Nanobody designs against the XerD-like recombinase domain

The target is the Tyr recombinase domain of the XerD-like tyrosine recombinase from Streptococcus agalactiae serotype Ia.

Target sequence: QETEKITLAQTKSQIMDLSNFYQDTDYPSGRLIALLILSLGLTPAEIANLKKADFDTTFNILSIEKSQMKRILKLPEDLLPFLLESLEEDGDLVFEHNGKPYSRQWFFNQLTDFLNEKNEQQLTAQLLREQFILKQKENGKTMTELSRLLGLKTPITLERYYR

Starting nanobody, numbered sequentially along the chain: AVQLQASGGGFVQPGGSLRLSCAASGFTSGSGSMNWFRQAPGKEREFVSEIYLRTGVTYYADSVKGRFTISRDNSKNTVYLQMNSLRAEDTATYYCAKREGFFFKRRRKYYWGQGTQVTVSS

The two are predicted to dock like this:
């Protein structure tokens, strides 16, 4: 039985030039969602629960606690202008409506509208997270280091990028 | 009504200092960013400095880094631009502006104050 290895080798992704994500947009919520995934490797579930208090703009870090584990992510300088706009809004969550998180469908719709505007209709949250993974590997991160950045309990899903 | 009142301009010799003020009214307190721009005669308006009102994070154009300091007094809804080591090329009309942008709105607009003249000349 042929294995996933052959499929993965045939579909190996390359790092994309997504610099147009930083240009003007009619979909600033979708942009921030896309940039949080692309720049920090966050999942949509993590993004939906981001608190403004999790960010420290003095040290430019994000602190995420999940399952008794805390991870600290450095905020890239090019993310800050878009994030800071959100931190100026009222409310405890980065993304909230009347004190409650937005639905999963809302996040999907915002991301999709932004990606359509940028002519990247085939991208998904998972593919954007893959771009983060590829960039970290290119920058010399080991599989173990990257597993910690992503908050993974085991690095097994990363093996395909390190073969 | 939204108002921005800029003041503190004047005439100064090279190497001198000035402090500009911009008082804001009619906005949601402590929200968004306040900006300074400048425009010399015959030139396009250019960015000088920005401060995010809740976080206090600041940005500066390269041409003014180390010489200019933006700050905010939240209790007075006022931002300041301390301009030190002034040079002739700093001569311009200085504008304060508020970038009103509810983050989830599609378009963000500047609200502009009146300009205040800064002239640096021997």
């Amino acid at each position: 039985q042929e294995t996933e290895k052959i499929t993965l080798a045939q579909t190996k992704s390359q790092i994309m030039d997504l610099s147009n994500f930083y240009q003007d947009t009619d979909y600033p919520s979708g942009r921030l969602i896309a940039l949080l995934i692309l720049s920090l490797g966050l999942t949509p579930a993590e993004i939906a629960n981001l608190k403004k208090a999790d960010f420290d703009t003095t040290f430019n870090i994000l602190s995420i606690e999940k399952s008794q584990m805390k991870r600290i992510l450095k905020l890239p300088e090019d993310l800050l202008p878009f994030l800071l706009e959100s931190l100026e809004e009222d409310g405890d969550l980065v993304f909230e409506h009347n004190g409650k998180p937005y639905s999963r469908q809302w996040f999907f719709n915002q991301l999709t509208d932004f990606l359509n505007e940028k002519n990247e209709q085939q991208l998904t949250a998972q593919l954007l997270r893959e771009q983060f993974i590829l960039k970290q590997k290119e920058n010399g991160k080991t599989m173990t280091e990257l597993s910690r950045l992503l908050g993974l309990k085991t690095p097994i899903t990363l093996e395909r990028y390190y073969r | 009504a939204v108002q921005l009142q800029a003041s503190g301009g004047g005439f100064v010799q090279p190497g001198g200092s000035l402090r500009l003020s911009c008082a804001a009214s009619g906005f949601t307190s402590g929200s968004g960013s306040m900006n300074w721009f400048r425009q010399a005669p015959g030139k396009e308006r250019e960015f000088v400095s920005e401060i995010y009102l809740r976080t206090g994070v600041t940005y500066y154009a390269d041409s003014v880094k180390g010489r200019f300091t933006i700050s905010r007094d939240n209790s007075k809804n006022t931002v300041y631009l301390q301009m030190n080591s002034l040079r002739a090329e700093d001569t311009a009309t200085y504008y304060c502006a508020k970038r009103e942008g509810f983050f989830f709105k599609r378009r963000r607009k500047y609200y502009w104050g009146q300009g205040t003249q800064v002239t640096v000349s021997s």

All structures and binding outcomes here are computed predictions, not assay measurements.

The first design makes F104->G and R107->K in the binder's CDR3. F104 rests against target S29, F95 and W106, while R107 has no stable contact. Predicted affinity increases slightly, making this the current lead. The G104 backbone hydrogen-bonds to target S29, and binder F102 gains target P28 and E85. Removing the ring may let the loop settle differently.

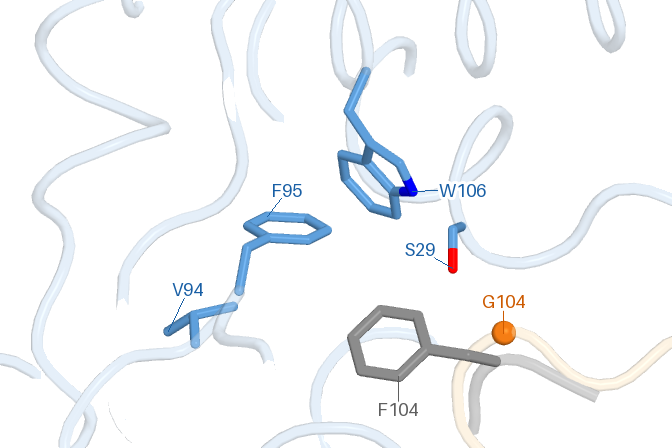
F104->G near target S29, F95 and W106, with the old side chain gray, the new one orange and target residues blue. In every panel, a dashed line is a polar contact in that particular model; the text follows the consensus of the predictions, so the two can differ.

Design 2 combines R54->T and R106->G. In CDR2, R54 forms a salt bridge with target D90 and hydrogen bonds with E88 and E89; R106 only grazes target T25, D26 and P28. The pair is predicted to be strongly deleterious and is dropped. No reliable pose emerges, so the loss of arginine beside this acidic stretch is only a plausible cause.

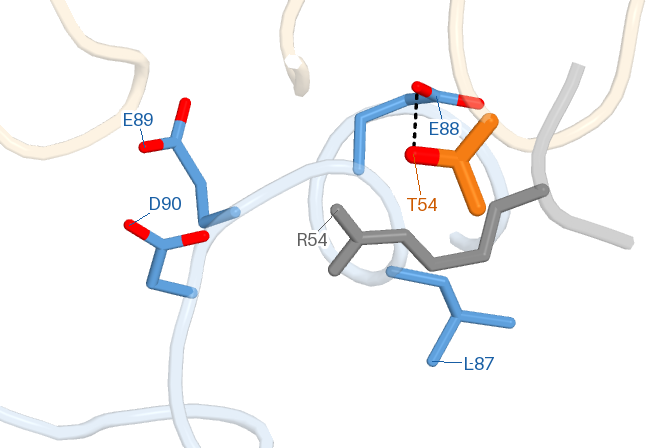
R54->T beside target E88, E89 and D90.

Design 3 makes S31->G, T55->V and K105->S. S31 lies against target E88, T55 touches target L84 and hydrogen-bonds to E88, and K105 brushes target P28. The modelled interface improves, and all three mutations carry forward. V55 keeps the backbone bond to target E88 and now meets L87, a leucine that may suit a nonpolar partner. G31 and S105 make only faint contact.

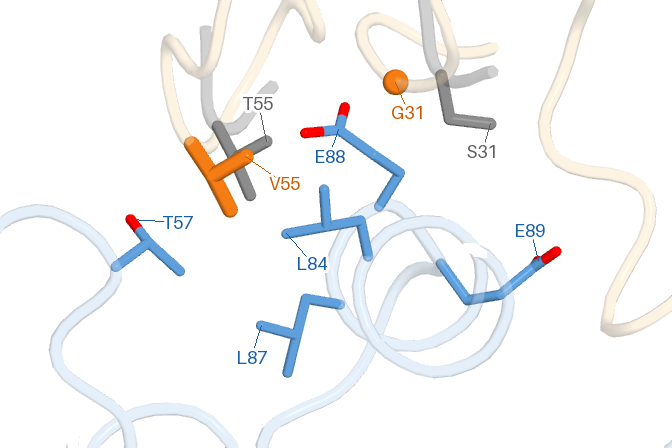
T55->V and S31->G with target L84, L87 and E88.

Next come S33->T and F102->Y. S33 has no lasting contact, and F102 skims target E85 and E89. By the model, this design is slightly more likely to bind, and it becomes the current lead. Y102 sits against target P28 and E85 and hydrogen-bonds to R31. With T33 still unengaged, the new hydroxyl is the likelier contributor.

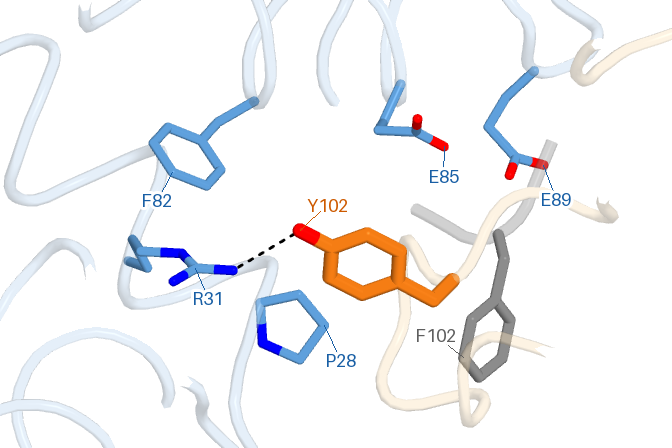
F102->Y among target P28, R31 and E85.

Design 5 pairs G101->A with Y110->E. G101 lightly touches target E89, and Y110 has no regular partner. The pair is predicted to be neutral and is not kept. A101 reaches target E88 and E89, but binder R99 loses its salt bridge to target E85, so gains and losses may cancel.

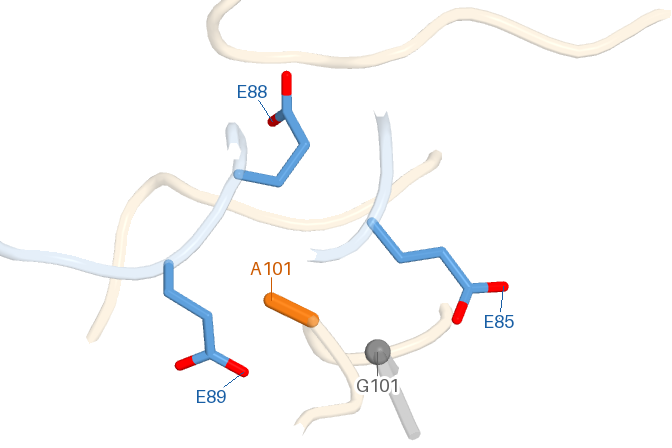
G101->A near target E85, E88 and E89.

Design 6 makes R99->A and R106->H. R99 pairs with target E85, while R106 holds no contact in the current lead. Predicted affinity is about the same, so the lead stands. The pose shifts, and H106 hydrogen-bonds with target D24, T25 and D26, perhaps making up for the lost salt bridge.

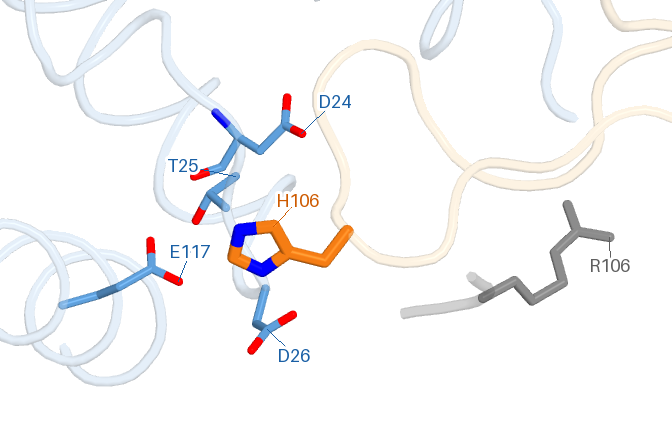
R106->H by target D24, T25 and D26, with the old binder overlaid on the new pose.

Y59->W and G104->F follow. Y59 leans on target L84, and G104 grazes target P28 and S29. The modelled interface deteriorates, and both are discarded. W59 hardly reaches target L84, F104 meets target D24 and F82 in a shifted pose, and binder F103 leaves target S29, L32 and S86. The added bulk may pull CDR3 out of place.

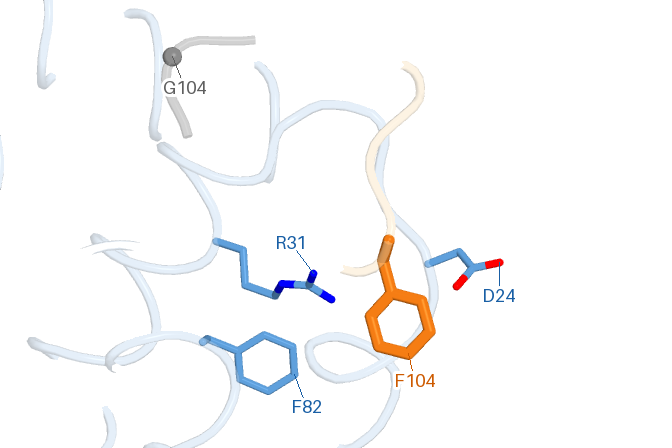
G104->F by target D24, R31 and F82, with the old binder overlaid on the new pose.

Design 8 tries R54->N and R106->K. R54 hydrogen-bonds to target E88 and forms the salt bridge to D90; R106 is unengaged. Predicted affinity decreases, and the lead is retained. N54 preserves the bonds to target E88 but loses D90, while K106 brushes target T25. Together with design 2, this suggests that the positive charge at binder position 54 matters.

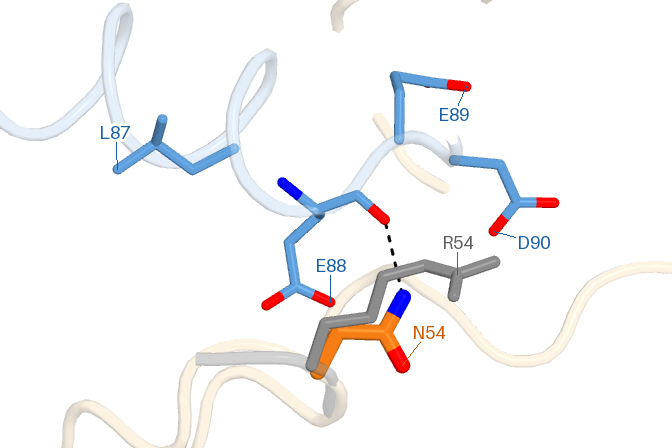
R54->N beside target E88, E89 and D90.

Design 9 applies R106->G and K107->E to two residues without stable contacts. Predicted binding is essentially unchanged, and neither is adopted. G106 skims target T25, E107 stays free, and binder F103 gains target P28. Tolerance of R106->G here points to R54->T as the main liability in design 2.

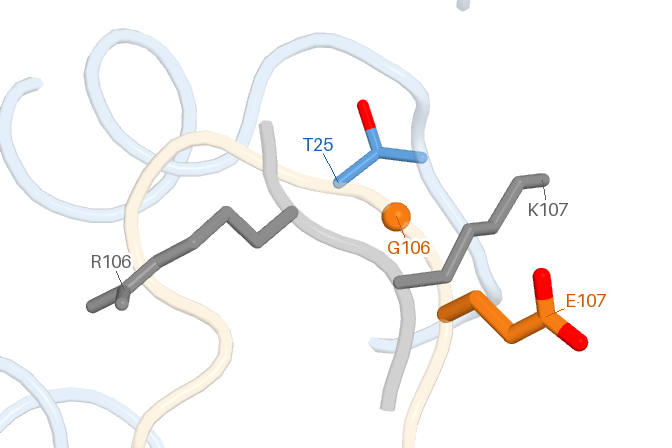
R106->G and K107->E with target T25, the old binder overlaid on the new pose.

Design 10 makes V57->S and F103->Y. V57 contacts target T57 and L84, and F103 nestles among target S29, L32, S86, E89 and F95. The model finds binding about as likely, leaving the lead in place. S57 has little contact, and the pose shifts to put Y103 against target P81, F82 and E85. This alternative seat may compensate for the old one.

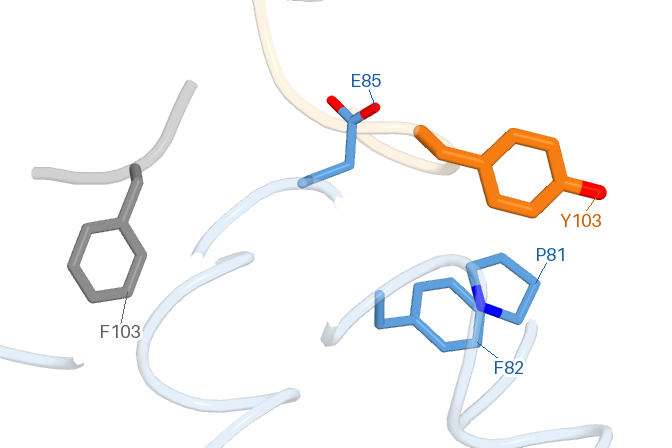
F103->Y by target P81, F82 and E85, with the old binder overlaid on the new pose.

Design 11 restores two starting residues through G31->S and S105->K. G31 and S105 lightly touch target E88 and P28, respectively. The reversal is predicted to be neutral and is set aside. S31 again rests on target E88, and K105 finds no stable partner. This implicates T55->V as the useful part of design 3.

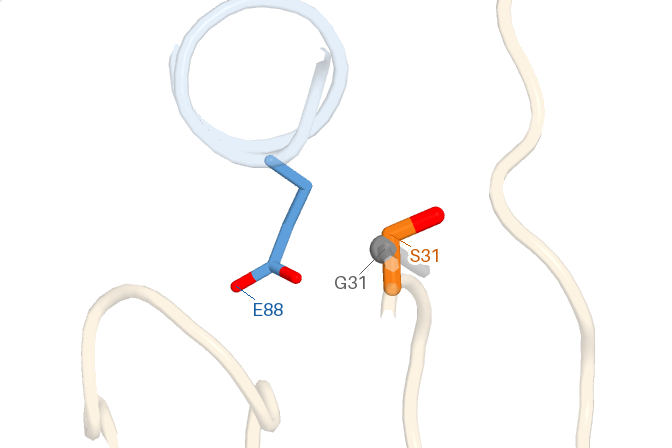
G31->S next to target E88.

Design 12 combines F103->V and R106->H. F103 occupies the site around target L32 and F95, and R106 is free. Predicted affinity holds level, and the lead stays. V103 merely grazes target E89, as H106 does target P28. Binder Y102 and R108 gain target S86 and E85, respectively, but the contacts do not fully explain why losing the ring costs so little.

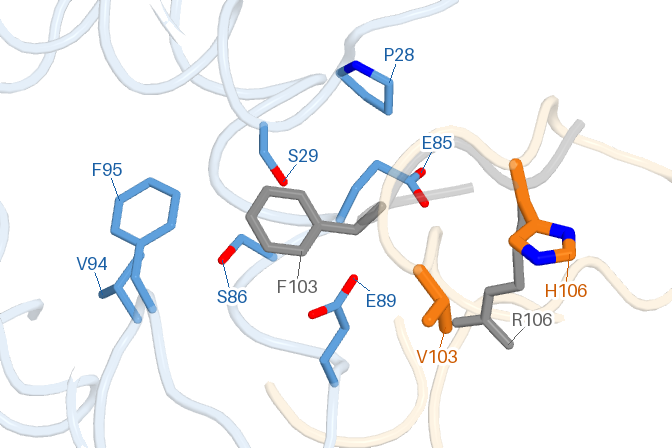
F103->V and R106->H with target P28, S86, E89 and F95.

Design 13 makes F103->L, S105->Y and R106->K. F103 sits in that same site, S105 brushes target P28, and R106 lacks a partner. The set is predicted to be neutral and is not carried forward. L103 contacts target P28, S86 and E89, Y105 stays peripheral, and K106 forms a salt bridge with target D26. Leucine appears to be an adequate substitute in this company.

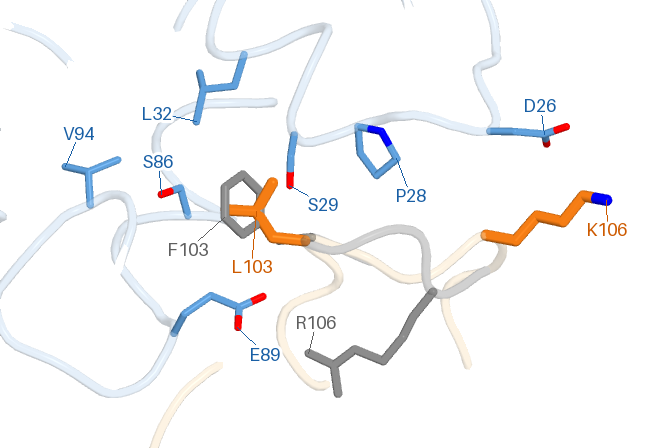
F103->L and R106->K with target D26, P28, S86 and E89.

Design 14 brings together G101->A and R106->G. G101 skims target E89, and R106 has no lasting contact. The pair is predicted to boost binding and gives a new current lead. A101 fits against target E88 and E89, binder S29 hydrogen-bonds to target D90, and the binder's Y102 backbone bonds to target E85; G106 stays free. Each mutation appeared earlier in a neutral design alongside a new glutamate. That charge may have masked a benefit on this acidic surface, or the two mutations may need each other.

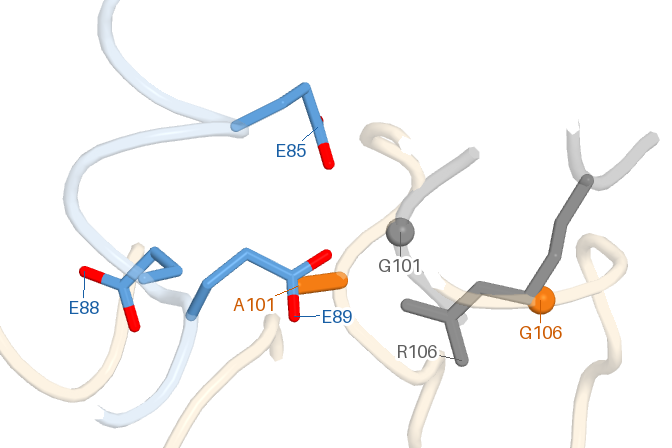
G101->A and R106->G with target E85, E88 and E89.

Design 15 makes V55->T and R99->Y. V55 lies against target L87 with a backbone bond to E88, and R99 forms the salt bridge to target E85. Predicted affinity decreases sharply, and both are rejected. T55 adds a hydrogen bond to target E88. Y99 hydrogen-bonds to target E85, while binder Y52 loses its own bond there. Since alanine was tolerated at 99 in design 6, tyrosine's bulk may matter more than the lost charge, and T55 may add to the cost.

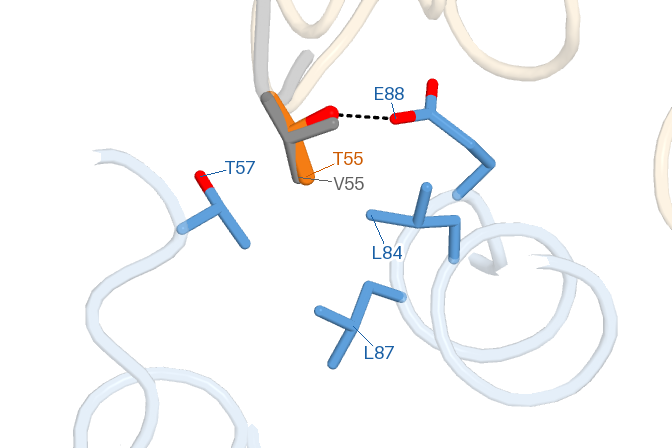
V55->T among target T57, L87 and E88.

Design 16 pairs F103->L with G104->H. F103 has broad contacts, including target L32, E89 and F95, while G104 grazes target P28. The modelled interface is about as good, so the lead holds. L103 gives up those three partners but keeps target P28, S29, E85 and S86. H104 takes over hydrogen bonding to target E89, which may offset the loss.

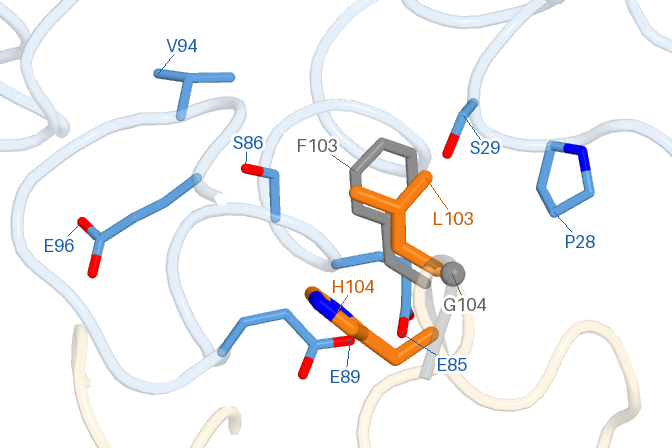
F103->L and G104->H with target P28, S29, S86 and E89.

Design 17 combines V55->T and A101->N. V55 contacts target L87 and E88, and A101 sits against target E88 and E89. The mutations are predicted to diminish binding and are dropped. T55 again adds a bond to target E88 and N101 keeps alanine's partners, but the hydrogen bonds from binder S29 to target D90 and binder Y102 to target E85 disappear. Either polarity at 55 or a larger side chain at 101 could be responsible.

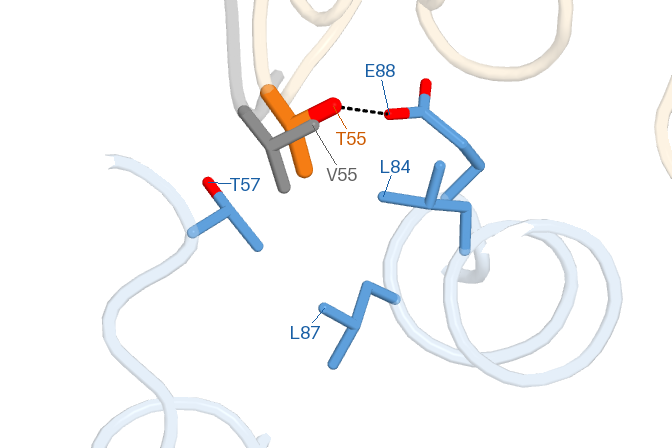
V55->T among target L84, L87 and E88.

Design 14 is the best overall, carrying S31->G, S33->T, T55->V, G101->A, F102->Y, F104->G, K105->S, R106->G and R107->K. By the model it is far more likely to bind than the start, with moderate confidence in the predicted interface.

Final sequence: AVQLQASGGGFVQPGGSLRLSCAASGFTSGGGTMNWFRQAPGKEREFVSEIYLRVGVTYYADSVKGRFTISRDNSKNTVYLQMNSLRAEDTATYYCAKREAYFGSGKRKYYWGQGTQVTVSS

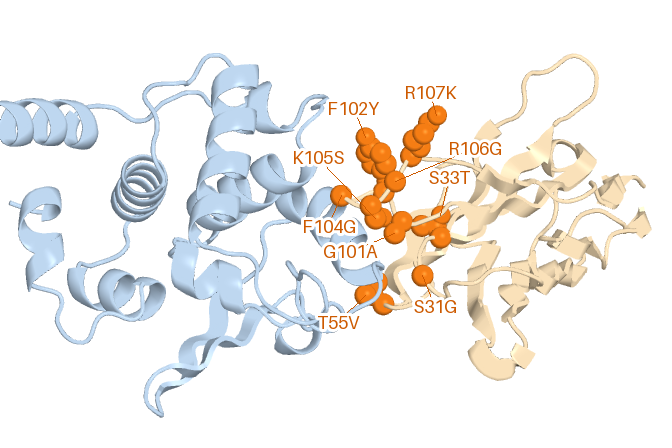
The final complex, with the target pale blue, the binder pale orange and side chains that differ from the start as orange spheres.

The predictions favor a binder that grips the target's acidic E85, E88, E89 and D90 while covering nearby L84 and L87. CDR2 carries much of this interface: binder R54 supplies a positive charge for target D90, nonpolar V55 and V57 meet the leucines, and binder Y52 hydrogen-bonds to target E85. The binder backbone at 32 and 53 through 55 holds target E88.

In CDR3, the predictions favor a small alanine at 101, tyrosine at 102 and a hydrophobic residue at 103, where phenylalanine makes the broadest contact but is replaceable. Glycine suits 104, and positions 105 through 107 accept varied side chains. Because mutations came in groups, the cautions are inferences: avoid removing arginine at 54, returning to threonine at 55, placing tyrosine at 99 or asparagine at 101, and combining tryptophan at 59 with phenylalanine at 104.